Designing a minibinder against a CENP-V/GFA domain-containing protein

The target is a CENP-V/GFA domain-containing protein from Pseudomonadota.

Target sequence: MPMLHGSCLCGGVAYRAEGPVKHASHCYCTMCQKQHGAAAGSYANVASAGFAFERGADLVTEYASSDHGRRGFCSVCGSNLYWRSTQAPDRIAVTLGTLEPEFDGPVEREWHTETKPRWLPA

Starting binder sequence: VSLEYLREFREFLERRLEELRRKGGSGVSEEELLDAVEDADDEYAMLMDASGEDPEIEEEAKRIKAEIEREMRRELQ

Here is the predicted structure of the unmutated complex.
Amino acid sequence: MPMLHGSCLCGGVAYRAEGPVKHASHCYCTMCQKQHGAAAGSYANVASAGFAFERGADLVTEYASSDHGRRGFCSVCGSNLYWRSTQAPDRIAVTLGTLEPEFDGPVEREWHTETKPRWLPA
Amino acid sequence: VSLEYLREFREFLERRLEELRRKGGSGVSEEELLDAVEDADDEYAMLMDASGEDPEIEEEAKRIKAEIEREMRRELQ
Repeated sequence: MPMLHGSCLCGGVAYRAEGPVKHASHCYCTMCQKQHGAAAGSYANVASAGFAFERGADLVTEYASSDHGRRGFCSVCGSNLYWRSTQAPDRIAVTLGTLEPEFDGPVEREWHTETKPRWLPA
Repeated sequence: VSLEYLREFREFLERRLEELRRKGGSGVSEEELLDAVEDADDEYAMLMDASGEDPEIEEEAKRIKAEIEREMRRELQ
């Protein structure tokens, strides 16, 4: 089983995520755009049982984006680390941009492409 | 926007079902079915988050999910 590692911009939070990656995706919904300040949220979906903080769990703030949606980020630097849903508790989606080393996919799955920003290249 | 999310949700699930059907007359394994159902669970959870858990969207999404997962299970032979 591959072991993924991630950390936030300031380095105060680190985590591990045991593979396999179920899927990796870009989500273009407007909530992801607002959460990330970017064109998309980009995620690797893994089993929750394999996810654990290695450092700085107490620095993580979890935003309840809906009754069931939870979005974790570093309270010091703002890096978005994961998304999870209480309606799918066995899975957690870690952000690709916080993975170290760089995620070696490709990412071939896209969600909500009808809200893909027009300012992205065609 | 919420109706577009429901359409995308149905299209995603239908694509998964079509992939299962394309494996054809030899039947679909339990592992392949589980993989597709897990994809459906993940997409449903994303839809609920994106829609702000709108009750009308939730009701319709549950109906779509149940319908298509039932069809997926029929491929298990």

Every structure and every change in binding described here is a computed prediction, and none has been measured.

Design 1. What does Asp49Asn, in the binder's second helix, do to predicted binding?

Result: Predicted binding is about the same. The edit removes a negative charge while keeping the side chain's size, but neither the starting binder nor this variant can be placed reliably on the target, so there are no contacts to compare. The starting sequence remains the best design so far.

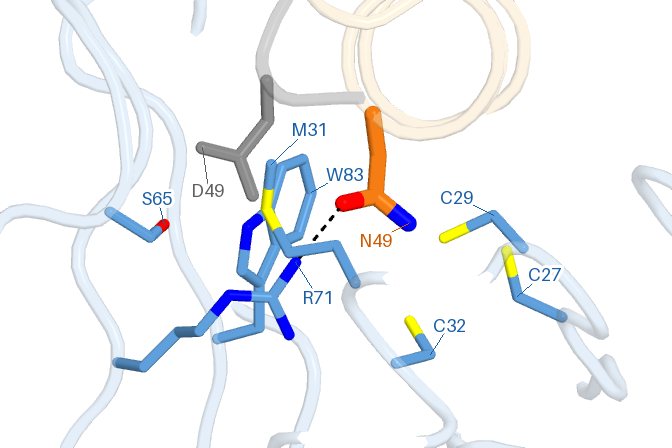
Asp49Asn is shown with the old side chain in gray, the new one in orange, and target residues including Ser65, Arg71 and Trp83 in blue. In every panel, a dashed line is a polar contact in that particular model; some don't hold up in repeat predictions, and the text doesn't count them.

Design 2. How does the binder fare with Phe12Arg in its first helix?

Result: Predicted affinity is essentially unchanged. Trading an aromatic ring for a positive charge leaves the binder's position uncertain, and the edit is not kept.

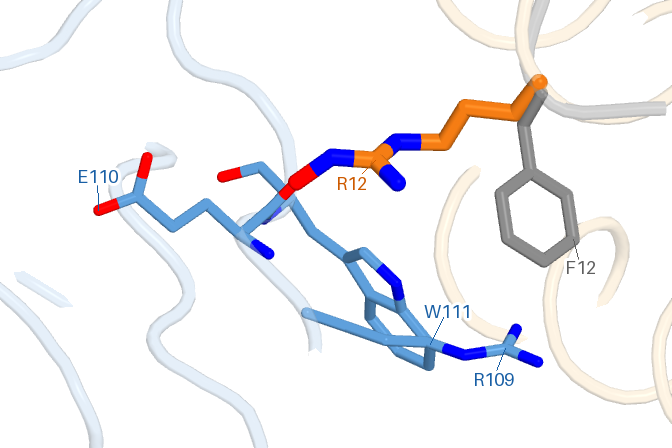
Phe12Arg is shown with target Arg109, Glu110 and Trp111.

Design 3. What follows from Glu38Val in the binder's second helix?

Result: The edit is predicted to weaken binding and is dropped. Valine lacks glutamate's charge and generally suits helices less well, but without a dependable model of the complex, the cause remains open.

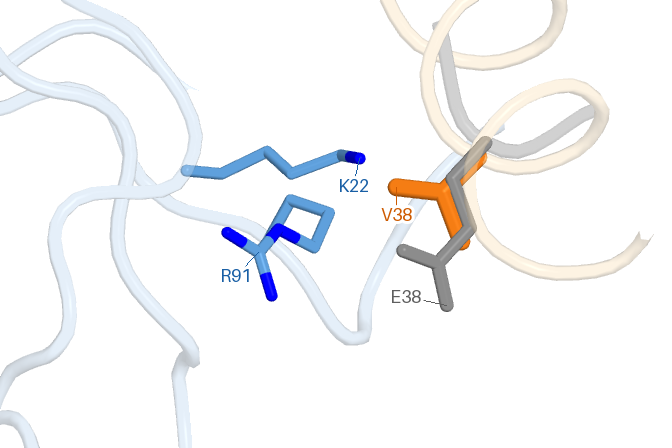
Glu38Val is shown with target Lys22 and Arg91.

Design 4. Does Glu8Leu, in the binder's first helix, change predicted affinity?

Result: Predicted affinity decreases, so the binder keeps Glu8. A hydrophobic side chain replaces an acidic one, but there is still no settled interface to explain the loss.

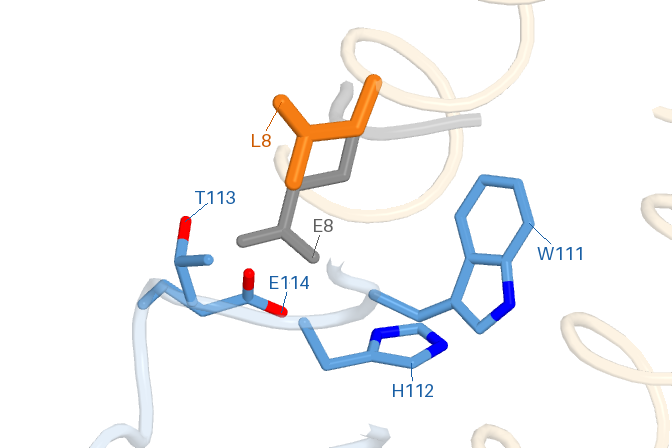
Glu8Leu is shown with target Trp111, His112, Thr113 and Glu114.

Design 5. What happens with Glu53Tyr, in the loop after the binder's second helix?

Result: Predicted binding is weaker, and the edit is discarded. Where the binder sits is unclear with either residue, so no particular contact accounts for this.

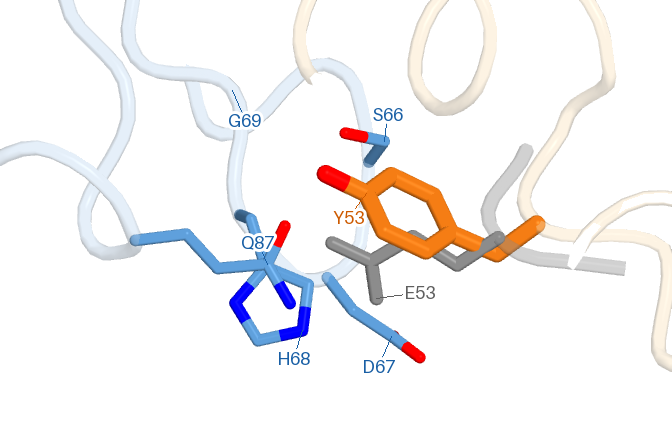
Glu53Tyr is shown with target Ser66, Asp67, His68, Gly69 and Gln87.

Design 6. What is the effect of Glu58Lys, a charge reversal in the binder's third helix?

Result: There is no appreciable change in predicted binding. The binder still has no well-defined place on the target, and it retains Glu58.

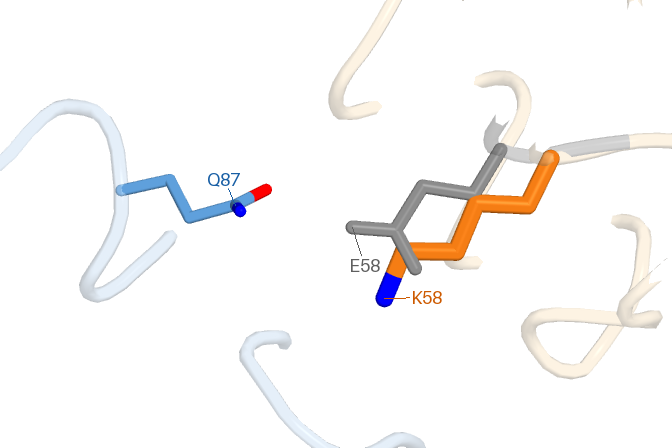
Glu58Lys is shown with target Gln87.

Design 7. What does Glu4Lys do near the start of the binder's first helix?

Result: Predicted affinity stays about level, and the arrangement of the complex is again unresolved. The starting sequence is still the best design so far.

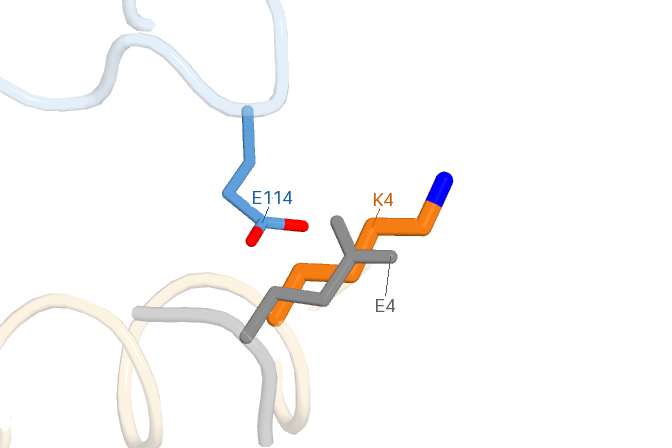
Glu4Lys is shown with target Glu114.

Design 8. How does the binder fare with Asp42Met in its second helix?

Result: Predicted binding is far stronger. The binder now takes up a defined position, with Met42 nestled against target Asn45, Trp83, Ala88, Arg91, Ile92 and Ala93. Much of this patch is nonpolar. Burying a short, charged aspartate there would probably be costly, whereas methionine is hydrophobic and flexible enough to fit the surface. This becomes the best design so far, and Met42 is carried forward.

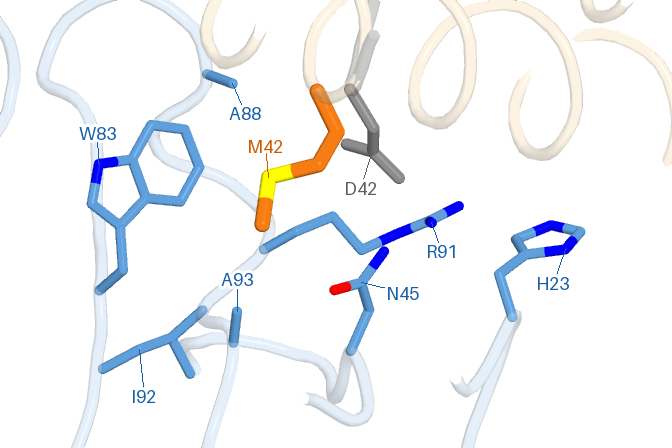
Asp42Met is shown with target residues including Trp83, Ala88, Arg91, Ile92 and Ala93.

Design 9. With Met42 in the binder, what does Phe12Arg do in the first helix?

Result: Predicted affinity decreases. Binder Phe12 rests against target His23, Arg109 and Trp111. Arginine keeps the Trp111 contact and forms a hydrogen bond to the backbone of target Glu110, but gives up the others. Elsewhere, binder Asp35 loses its salt bridge and hydrogen bond with target Arg91, and binder Glu8 leaves target Trp111. New links from binder Asp35 and Glu38 to target Lys22, and from binder Tyr5 to target Thr115, do not make up the difference.

A ring probably suits the spot beside target Arg109 better than another positive charge. The same edit may have been neutral in design 2 because there was no defined interface to disturb. The binder keeps Phe12.

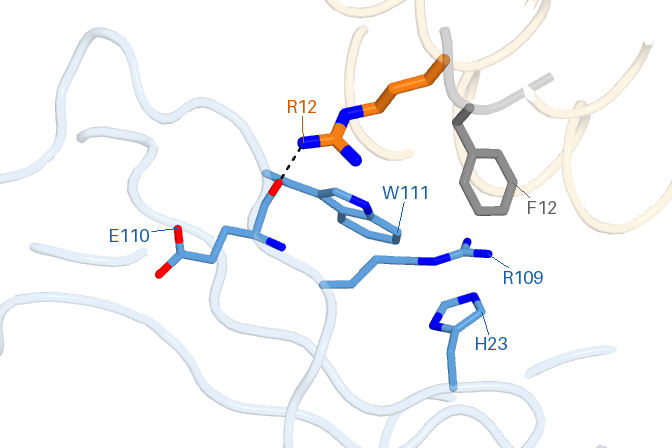
Phe12Arg is shown with target His23, Arg109, Glu110 and Trp111.

Design 10. Does Glu4Arg, in the binder's first helix, alter predicted binding?

Result: Predicted binding is much as before. Arginine lies against target Glu114, as glutamate does, and binder Glu43 gains a hydrogen bond to target Trp111. Opposite charges might be expected to help, but no salt bridge to Glu114 appears. Charge at this position seems to matter little, and the edit is left out.

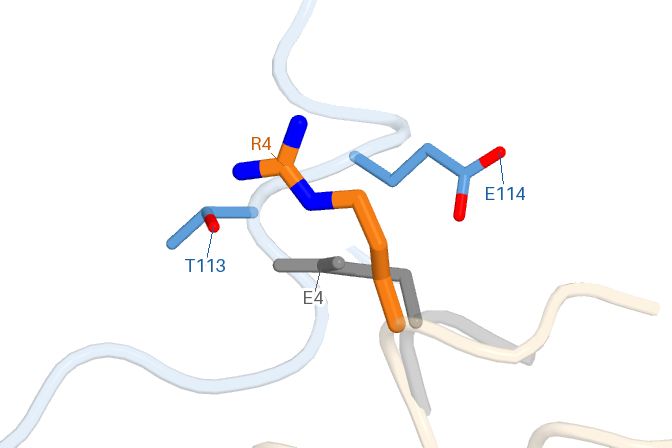
Glu4Arg is shown with target Thr113 and Glu114.

Design 11. What follows from Arg15Trp in the binder's first helix?

Result: The edit is predicted to strengthen binding. Binder Arg15 holds a positive charge close to target Arg109, which is also positive. Tryptophan is neutral and leans on target His23 instead. The gain could come from relieved repulsion, new packing or both. The best design so far now carries Trp15 and Met42.

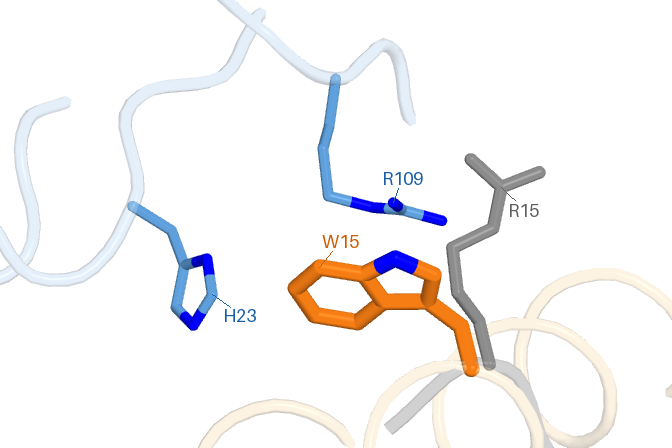
Arg15Trp is shown with target His23 and Arg109.

Design 12. What happens when Glu43Asp shortens a side chain in the binder's second helix?

Result: Predicted affinity holds roughly steady. Binder Glu43 both touches target Trp111 and hydrogen-bonds to it, while aspartate keeps only the packing. Binder Trp15 and Asp39 also lose their contacts with target His23, binder Ala45 leaves target Trp83, and binder Glu8 comes to rest on target His112. The lost interactions appear to be minor or compensated. The edit is not kept.

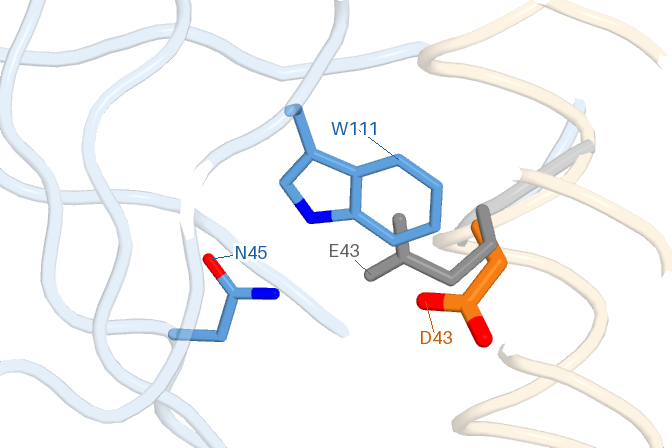
Glu43Asp is shown with target Asn45 and Trp111.

Design 13. What is the effect of Phe9Gln in the binder's first helix?

Result: Predicted binding is far weaker. Direct contacts do not explain this, since binder Phe9 only grazes target Trp111 and glutamine makes no lasting contact. The binder as a whole shifts, however. Its Glu4, Tyr5 and Glu8 come away from target Glu114, His112 and Trp111, respectively, while its Asp39, Glu43 and Leu47 find new contacts with target Lys22, His23 and His112. Phenylalanine may support the binder's own helix packing and so hold the first helix against the target. The binder retains Phe9.

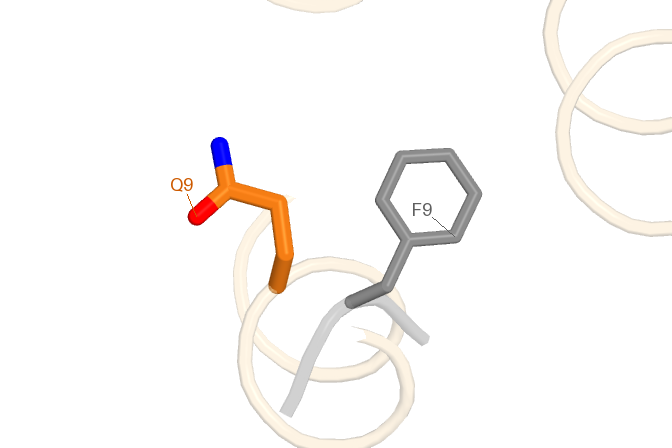
Phe9Gln is shown with the old binder overlaid on the new pose and no target residue near enough to draw.

Design 14. What does Glu43Phe do in the binder's second helix?

Result: Predicted binding is about the same. Phenylalanine gives up the hydrogen bond to target Trp111 but still lies against its ring, and it also reaches target His23. Glutamate, aspartate and phenylalanine all touch Trp111 and fare alike, which suggests a tolerant position. The binder keeps Glu43.

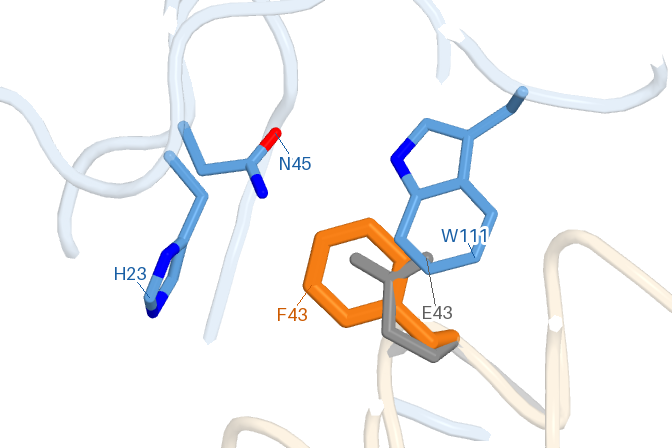
Glu43Phe is shown with target His23, Asn45 and Trp111.

Design 15. How does the binder fare with Asp39Trp and Asp49Glu together in its second helix?

Result: Predicted affinity increases. Binder Asp39 makes a hydrogen bond to target His23 and a salt bridge with target Arg91. Tryptophan exchanges these for packing against target His23 and Arg109, whose flat side-chain groups can pair well with an aromatic ring.

Binder Asp49 already hydrogen-bonds to target Ser65, Ser66 and Trp83, rests on Trp83 and forms a salt bridge with target Arg71. The longer glutamate preserves all of this and adds packing against target Met31, Ser66 and Gly69.

Elsewhere, binder Tyr5 meets target Thr115, and binder Glu8 moves from target Trp111 to His112. Target His23 gains a hydrogen bond with binder Asp35 and loses contact with binder Phe12 and Trp15. Fuller packing at the edited positions may explain the gain, but neither edit is tested alone, so neither can take the credit. Both join the best design so far.

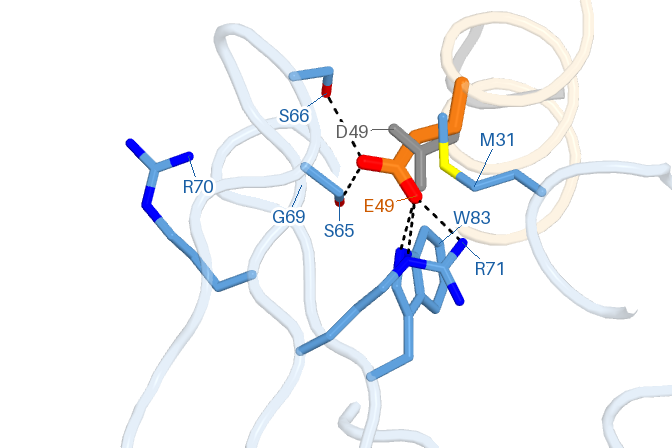
Asp49Glu is shown with target residues including Met31, Ser65, Ser66, Gly69, Arg71 and Trp83.

Design 16. What happens with Glu8Asp in the binder's first helix and Glu38Ala in its second?

Result: The pair is predicted to weaken binding greatly. Binder Glu8 lies against target His112 and hydrogen-bonds to its backbone, as well as to the backbone and side chain of target Thr113. The shorter aspartate only brushes His112. Binder Glu38 sits against target Asp90 and Arg91, forming a salt bridge with the latter. Alanine removes the like charge beside Asp90, but it loses the bridge and hardly reaches Arg91.

Binder Tyr5 and Asp35 also lose contacts with target Thr115 and His23, respectively, and new polar links from binder Arg16 and Glu19 around target Lys22 and His23 do not compensate. Both positions plausibly need glutamate's reach and charge, in keeping with designs 3 and 4, though the loss cannot be divided between the edits. Neither is kept.

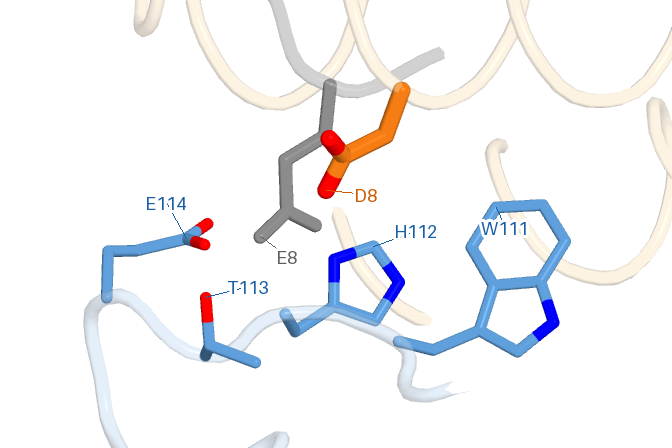
Glu8Asp is shown with target Trp111, His112, Thr113 and Glu114.

The best design overall is design 15, which carries Arg15Trp, Asp39Trp, Asp42Met and Asp49Glu. Its predicted binding is far stronger than that of the starting binder, and its interface is modelled with confidence.

Final binder sequence: VSLEYLREFREFLEWRLEELRRKGGSGVSEEELLDAVEWADMEYAMLMEASGEDPEIEEEAKRIKAEIEREMRRELQ

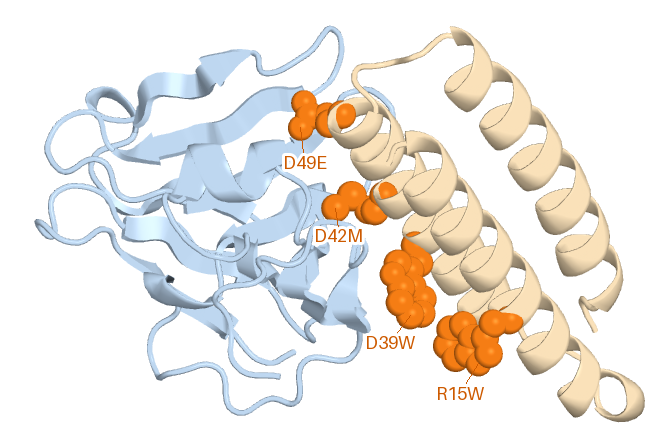
The whole final complex is shown with the target in pale blue, the binder in pale orange and the side chains that differ from the start as orange spheres.

Against this target, the predictions favor a second helix with a hydrophobic center. Binder Met42, on the patch around target Trp83, Ile92 and Ala93, gives the clearest single gain. Binder Ala45, Met46 and Ala50 extend the nonpolar face across target Trp83, Cys27, Cys29 and Cys32, although no edit tests them. On either side, the predictions favor the combination of an aromatic ring at binder position 39, against target His23 and Arg109, and a long acidic side chain at 49, reaching target Ser65, Ser66 and Arg71.

They also favor keeping binder Glu38 opposite target Arg91, binder Glu8 along target His112 and Thr113, and binder Phe12 over target Arg109 and Trp111. Binder positions 4 and 43 tolerate the replacements tried. The changes to avoid, on these predictions, are an aspartate at binder position 42, positive charge at 12 or 15 near target Arg109, shorter or uncharged side chains at 8 and 38, and a polar replacement for binder Phe9, which appears to matter despite having almost no contact with the target.